The target was a PadR-family transcriptional regulator from Pseudonocardiaceae, possibly a single domain of it: MEISQLLKGVLDLAVLAVLREQDGYGYDVLRRLRQAGLDEVGDASVYGTLRRLYKAGLLTSYVVPSEEGPHRKYYSMNELGRQRLAEAGRTWHSFAKTMDDLLGEAA

The starting binder was an antibody Fv: VH: EVQLVESGGGLVQPGGSLRLSCAASGFTYSFYEMHWVRQAPGKGLEWVASIEVIDGWSYYADSVKGRFTISADTSKNTAYLQMNSLRAEDTAVYYCAREFFGDEVPDGIDYWGQGTLVTVSS VL: DIQMTQSPSSLSASVGDRVTITCRASQSNINNLAWYQQKPGKAPKLLIYSASILDSGVPSRFSGSRSGTDFTLTISSLQPEDFATYYCQQFSPGDETFGEGTKVEIK

The predicted pose of the binder on its target:
């Protein structure tokens, strides 16, 4: 089973977790996800997830102007986003424990 | 070169249906949200609906909820607006437009098609 | 629902005049506002995004600013090609709204 298939259910949570640490633009968030070990996550999925979280009111965005390179669209997690992350994090920990128990060490 | 070509407009009676198409080319379609924006004759712009083409998330103005459906076929780079239960107040030029949702700008609707006219008249 | 009140609805001006158009938002949490130019029989064209940043190729006589819930488009010295209708647009999750438009006519 590819890790990308596992991510389809939890990419929102992963993106929120990255933004908890620092605001980021889409490629920056992608890079941080890959540095955390999620090497197979695709850029269009990350950009789509950021837009969806923004549309759900969990993020705000802003543009950083640049005279020397592309202007960048940054995303910032707002208070509702932080609350959603905390709730989803607790749900994930409960789910992960259940799956670990079901699969055991020899899985 | 970016192209957005709308089609499917025409004359229809109240209560009727039409399907609009927006054929896109010249850009990476999966990075965009596609919009329909309409303009009644002599009036201002009114946002109608949008779709994030990669995941299919769609959004509607209150004035069209339950009557219009936006969809996209990424294999054809084409967005659709299915318009049912049409009313006289739906008479407008319908523009297809794109909004980039990656991390480069502009942050807004940066390209518009030429529009297709829908006339709802008895 | 966010309402955008655009004023004036029309104005007459001469070439070289300074022109100011205002959009007022009904809520203070608008972070992303765009300005568009539309000439008769043509599709709108993006001028300004994120309230104050010029789109590529837009002349520097155009500028945008914000004060609280008031957003302003300014044309510092009106040119013949600037006679058009101008719209603001706000981008809120699930509630995108245009202003009513301002027609700029030759005096």
């Amino acid at each position: 089973m590819e890790i990308s298939q596992l991510l389809k259910g939890v990419l929102d949570l992963a993106v929120l977790a990255v933004l908890r640490e620092q605001d980021g633009y889409g490629y920056d968030v992608l890079r941080r996800l890959r540095q955390a070990g999620l090497d197979e996550v695709g850029d269009a999925s990350v950009y789509g997830t950021l837009r969806r979280l923004y549309k759900a009111g969990l993020l705000t965005s802003y543009v950083v102007p640049s005279e020397e390179g592309p202007h960048r669209k940054y995303y910032s997690m707002n208070e509702l986003g932080r609350q959603r992350l905390a709730e989803a994090g607790r749900t994930w920990h409960s789910f992960a424990k259940t799956m670990d128990d079901l699969l055991g060490e020899a899985a | 070169e970016v192209q957005l070509v709308e089609s499917g407009g025409g004359l229809v009676q109240p209560g009727g249906s039409l399907r609009l198409s927006c054929a896109a080319s010249g850009f990476t379609y999966s990075f965009y949200e596609m919009h329909w924006v309409r303009q009644a004759p002599g009036k201002g712009l009114e946002w109608v609906a949008s779709i994030e083409v990669i995941d299919g998330w769609s959004y509607y103005a209150d004035s069209v909820k339950g009557r219009f459906t936006i969809s996209a076929d990424t294999s054809k780079n084409t967005a659709y607006l299915q318009m049912n239960s049409l009313r006289a107040e739906d008479t407008a030029v319908y523009y297809c437009a794109r909004e980039f949702f990656g991390d480069e700008v502009p942050d807004g609707i940066d390209y518009w098609g030429q529009g297709t006219l829908v006339t709802v008249s008895s | 629902d966010i309402q955008m009140t655009q004023s004036p609805s029309s104005l007459s001006a001469s070439v070289g005049d300074r022109v100011t158009i205002t959009c007022r938002a009904s809520q203070s949490n608008i972070n992303n506002l765009a300005w568009y130019q539309q000439k008769p029989g043509k599709a709108p064209k993006l001028l300004i995004y994120s309230a104050s940043i010029l789109d590529s190729g837009v002349p520097s006589r155009f500028s945008g600013s914000r004060s609280g819930t008031d957003f302003t488009l300014t044309i510092s010295s009106l040119q013949p090609e600037d006679f058009a209708t101008y719209y603001c647009q706000q981008f809120s999750p699930g509630d995108e709204t245009f202003g009513e438009g301002t027609k700029v006519e030759i005096k």

The site centred on the target's helical stretch from Asp43 to Lys55, with neighbouring patches around Tyr25, Val63 and Lys73. Binder residues are marked HC (heavy chain) or LC (light chain) and numbered sequentially along each chain; unmarked residues are the target's. At the start, HC Glu33, HC Glu99 and LC Glu96 formed salt bridges to the basic pair Arg51 and Lys55, while the CDR-H3 loop reached from Tyr47 across to Lys73. All structures and binding effects described here came from computation, not from experiment.

HC F31W + HC G102A was predicted to bind more weakly than the starting design. HC Phe31 had rested against Asp43, Ala44 and Tyr47, and HC Gly102 had grazed Tyr47 and Lys73. Both swaps added bulk, but the variant could not be placed reliably on the target, leaving the cause unclear.

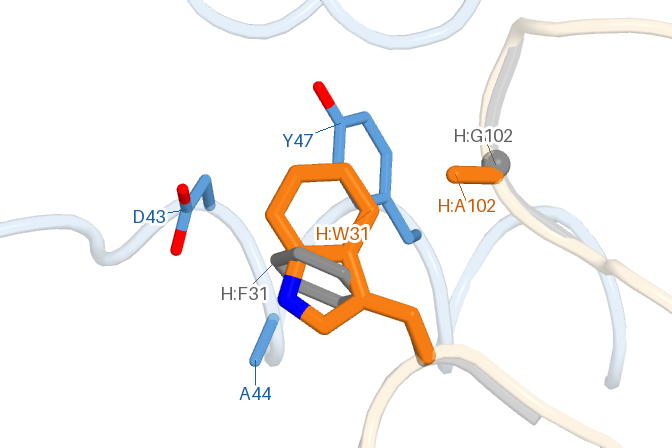
HC F31W + HC G102A near Asp43, Ala44 and Tyr47, with old side chains gray, new ones orange and target residues blue. These views use one predicted model apiece and draw its polar contacts as dashes; the text counts only contacts that most of the models share.

With HC W57Y + HC F100G, computed binding went up, and this variant became the running best. HC Tyr57 lay against Arg52 as the tryptophan had, and HC position 100 still only brushed Lys73. HC Val105 lost touch with His71, and LC Ile53 with Val63, so the contacts did not explain the gain.

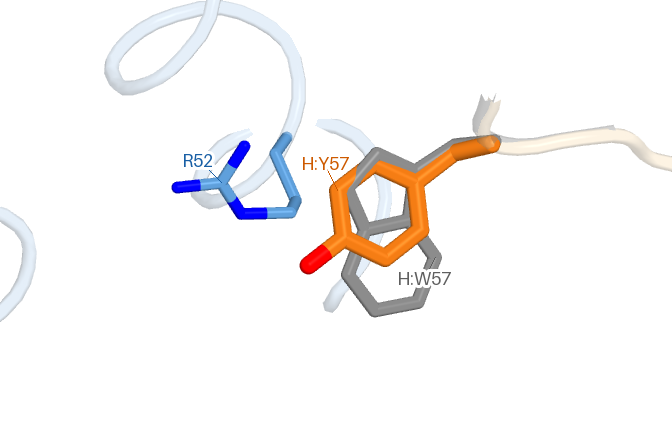
HC W57Y beside the target's Arg52.

HC E99V + HC D107Y was expected to be a weaker binder than the running best. The swaps removed the acids that had paired with Arg51 and Lys73, respectively. Lost charge pairing was a plausible cause, though no trustworthy model of the complex emerged to check it.

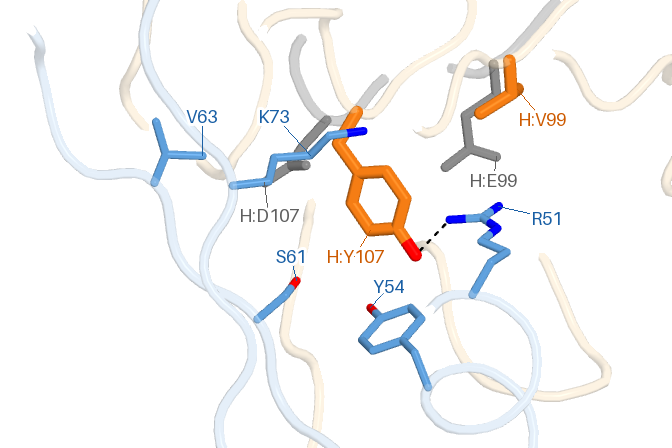
HC E99V + HC D107Y with Arg51, Tyr54, Val63 and Lys73.

HC F31Y + HC Y57S left computed binding about level and was not kept. HC Tyr31 hydrogen-bonded to Asp43 and, through its backbone, to Arg51, but no longer touched Tyr47. HC Ser57 let go of Arg52. Among other shifts, Arg51 traded its salt bridge with HC Glu99 for one with HC Glu52, so gains and losses may have cancelled.

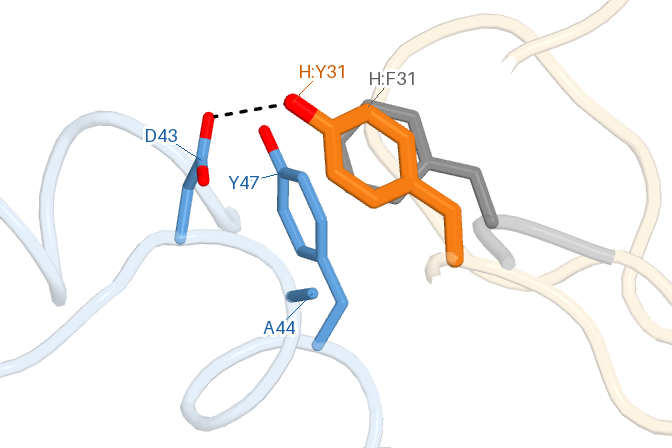
HC F31Y next to Asp43, Ala44 and Tyr47.

HC F101L was predicted to bind much more tightly and became the running best. In CDR-H3, the leucine kept the phenylalanine's contacts with Tyr47 and Arg51. Around it, HC Ser50 gained a hydrogen bond to Lys55, LC Glu96 formed a salt bridge with Arg51, and LC Ile53 returned to Val63. A slimmer hydrophobic side chain with enough reach may have let these neighbours settle against the target.

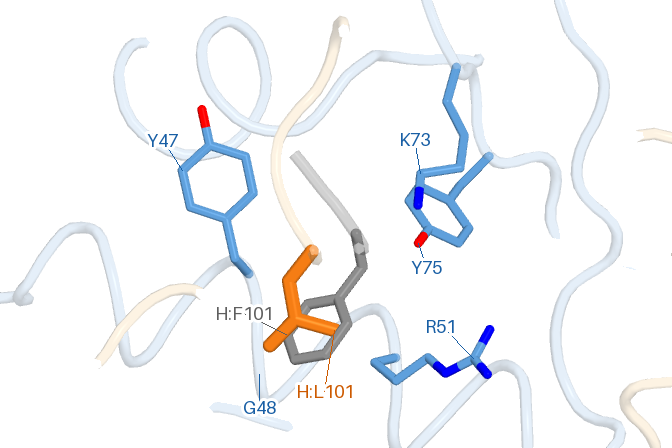
HC F101L among Tyr47, Gly48, Arg51 and Lys73.

Computed binding went down with HC L101V. Valine touched Arg51 but not Tyr47, and the new links from HC Ser50 to Lys55 and LC Glu96 to Arg51 disappeared. Being shorter and branched nearer the backbone, it probably could not fill the space as leucine did.

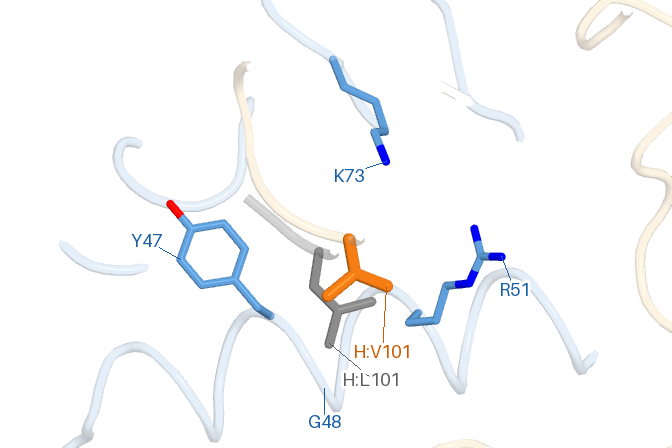
HC L101V among Tyr47, Gly48, Arg51 and Lys73.

HC E99F + HC P106D was expected to be a far weaker binder. HC Phe99 could lean on Arg51 but not pair with its charge, and HC position 106 made no lasting target contact before or after. Other losses included a salt bridge from HC Glu104 to Arg72. Either swap could have been responsible.

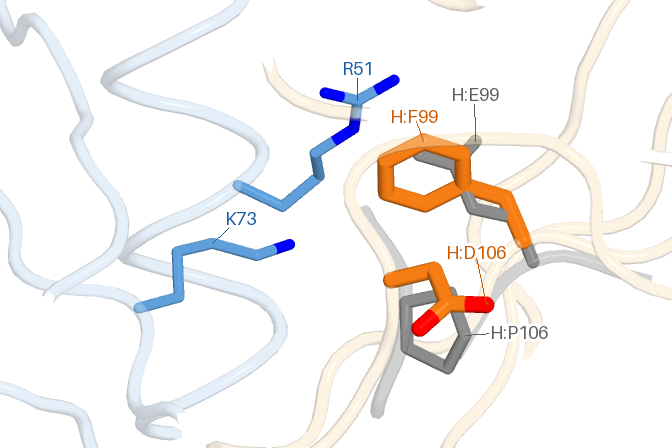
HC E99F + HC P106D with Arg51 and Lys73.

For HC V105P + LC F91Y, computed binding fell sharply. HC Pro105 met His71, where the valine had held no steady contact, and LC position 91 still only skimmed Arg51 and Tyr54. However, HC Glu104 parted from Pro70 and Arg72. Proline restricts the backbone and may have displaced its neighbour, though the swaps were not separated.

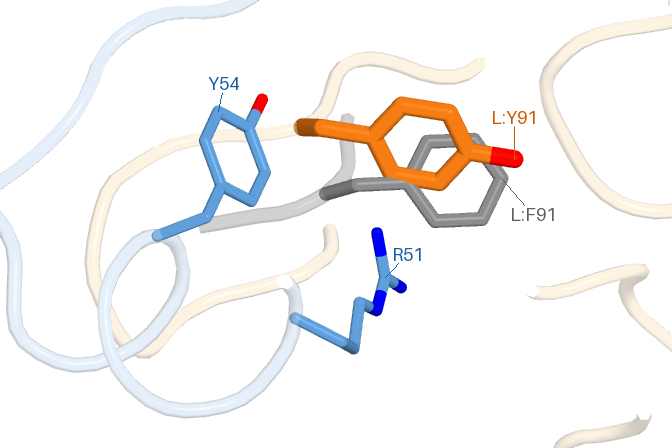
LC F91Y near Arg51 and Tyr54.

HC Y59K + HC G100Y was predicted to bind much more weakly. HC Tyr59 had lain against Lys55, whereas the like-charged lysine found no stable partner. HC Tyr100 restored bulk to CDR-H3 but merely grazed Tyr47, which lost its contact with HC Phe31 and its hydrogen bond to HC Asp103. Repulsion, crowding or both may have contributed.

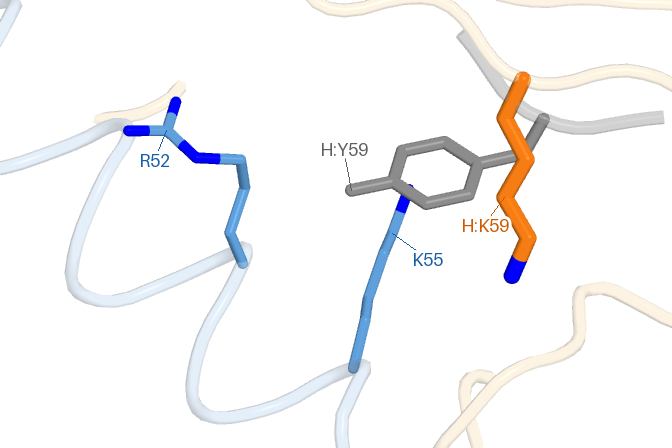
HC Y59K beside Arg52 and Lys55.

HC Y57D + LC S50R was expected to be a stronger binder and took over as the running best. In CDR-H2, HC Asp57 replaced simple packing against Arg52 with a salt bridge. In CDR-L2, where serine had hardly reached Val63, the long LC Arg50 lay along Tyr62 and Val63 and hydrogen-bonded to the side chain and backbone of Ser61. Together these apparently outweighed the loss of the bridge from LC Glu96 to Arg51.

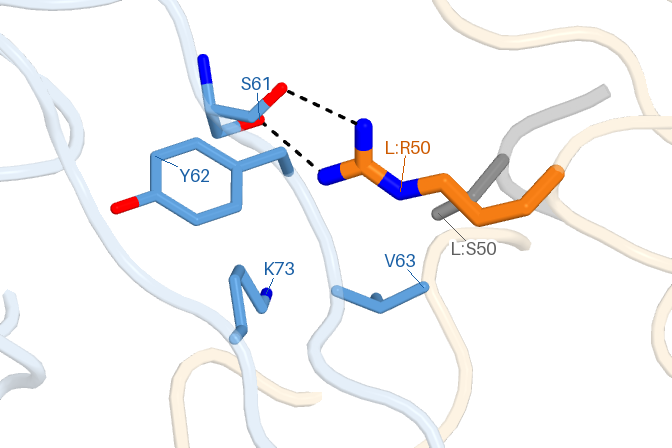
LC S50R with Ser61, Tyr62, Val63 and Lys73.

Computed binding hardly moved with HC D57Y + LC G94N, so the running best stayed. HC position 57 went back to packing against Arg52, and LC Asn94 brushed Ala56 as well as Lys55, which the glycine had also grazed. Unless the asparagine compensated, the salt bridge was dispensable, hinting that LC Arg50 had supplied much of the preceding gain.

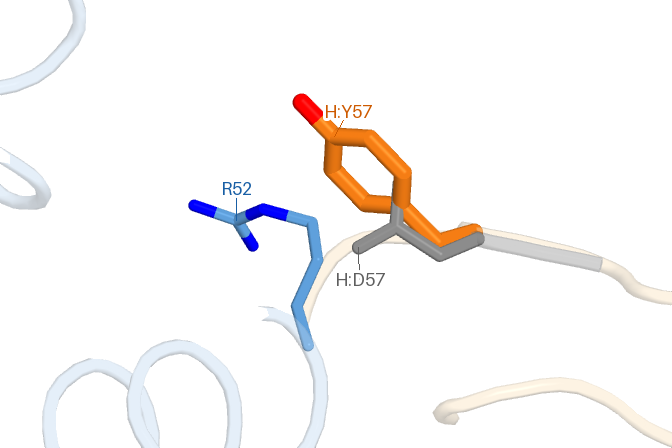
HC D57Y beside Arg52.

HC F31Y alone was predicted to bind about as tightly as the running best and was not adopted. This CDR-H1 ring again kept Asp43 and Ala44, gained a hydrogen bond to Asp43 and gave up Tyr47, seemingly an even trade.

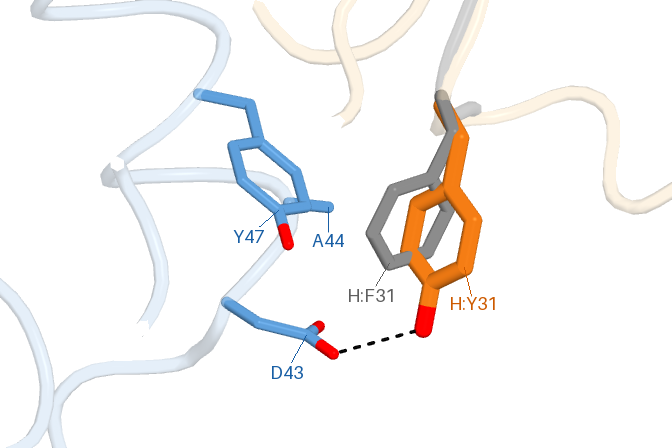
HC F31Y with Asp43, Ala44 and Tyr47.

HC P106D alone sent computed binding steeply down. The proline had made no persistent contact with the target, and the variant yielded no dependable bound structure. Proline may have held CDR-H3 in shape, or another acid may have been unwelcome in an already acidic loop.

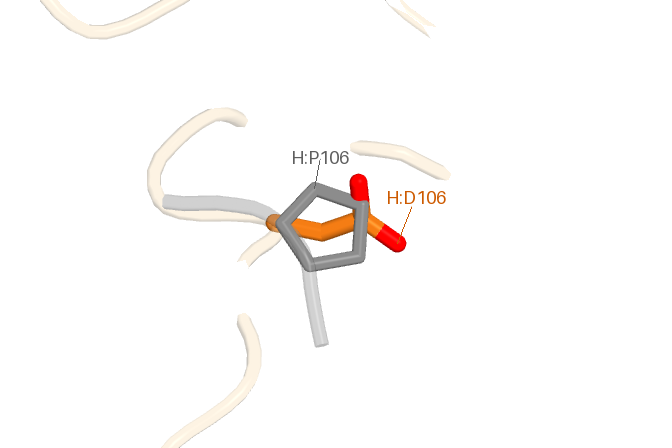
HC P106D, with no target residue near enough to be drawn.

HC E52D + HC V105P was expected to be a much weaker binder. The shorter HC Asp52 lost the glutamate's contact with Arg51. HC Pro105 newly touched His71 and Arg72, but Arg72 lost its salt bridges to HC Asp57 and HC Glu104, and HC Leu101 left Tyr47. Both variants containing this proline had thus detached HC Glu104 from Arg72, which made it a suspect, though it was never tested alone.

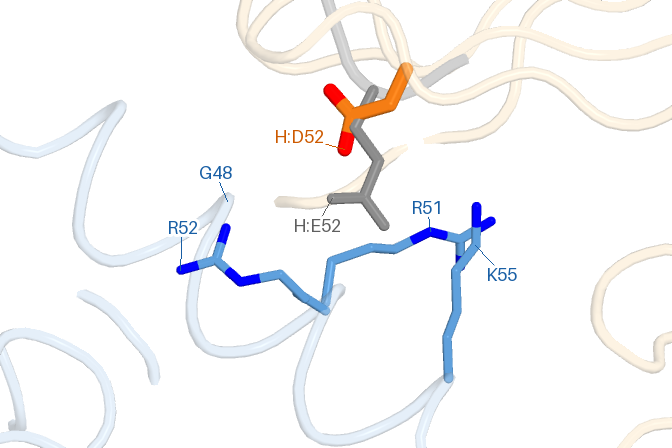
HC E52D near Gly48, Arg51, Arg52 and Lys55.

HC E99Q was predicted to bind far more weakly. Glutamine is close to glutamate in size but uncharged, so the salt bridge to Arg51 became a hydrogen bond. HC Asp107 also stopped packing against Lys73. This single swap suggested that the charge itself mattered.

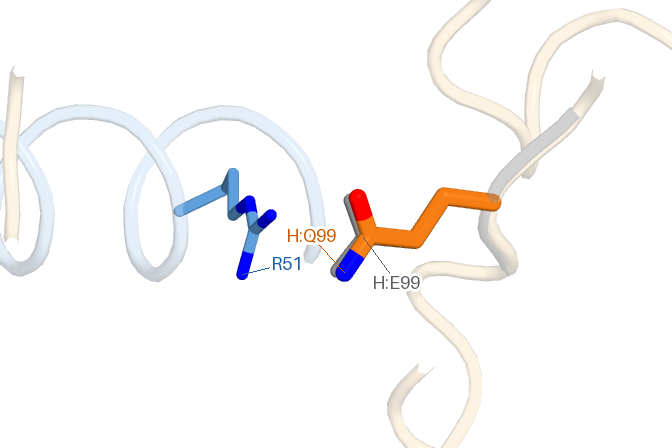
HC E99Q beside Arg51.

The best design overall carried HC W57D + HC F100G + HC F101L + LC S50R relative to the start. It was predicted to bind much more tightly than the starting design, with moderate confidence in its modelled interface.

Its sequence was: VH: EVQLVESGGGLVQPGGSLRLSCAASGFTYSFYEMHWVRQAPGKGLEWVASIEVIDGDSYYADSVKGRFTISADTSKNTAYLQMNSLRAEDTAVYYCAREGLGDEVPDGIDYWGQGTLVTVSS VL: DIQMTQSPSSLSASVGDRVTITCRASQSNINNLAWYQQKPGKAPKLLIYRASILDSGVPSRFSGSRSGTDFTLTISSLQPEDFATYYCQQFSPGDETFGEGTKVEIK

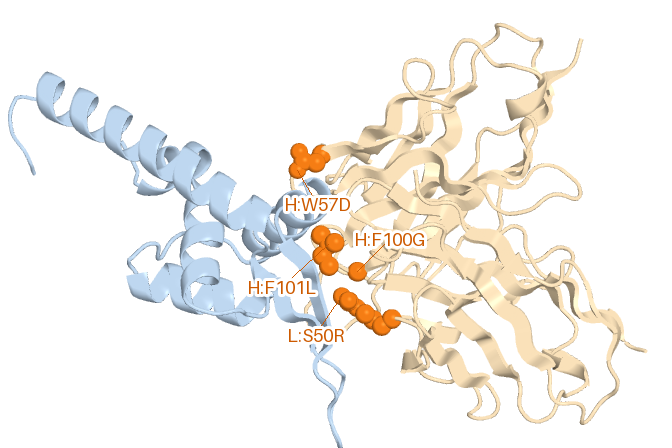
The whole final complex, with the target pale blue, the binder pale orange and the side chains that differ from the start as orange spheres.

Overall, the predictions favored acids facing this target's basic residues: HC Glu99 at Arg51, HC Glu33 at Arg51 and Lys55, LC Glu96 at Lys55, HC Asp55 and HC Glu104 at Arg72, and HC Asp107 at Lys73. Of these, only HC Glu99 was tested alone. HC Asp103, never swapped, added hydrogen bonds around Gly26, Tyr27 and Tyr47. The predictions also favored leucine at HC 101 against Tyr47 and Arg51 and, on the evidence of paired swaps, glycine at HC 100 and arginine at LC 50, reaching the strand from Ser61 to Val63. HC 31 accepted phenylalanine or tyrosine, and HC 57 appeared tolerant.

The clearest changes to avoid were neutralizing HC Glu99, shortening HC Leu101 to valine and replacing HC Pro106 with aspartate. Proline at HC 105, lysine at HC 59 and aspartate at HC 52 were also disfavored, though only in combination with other swaps.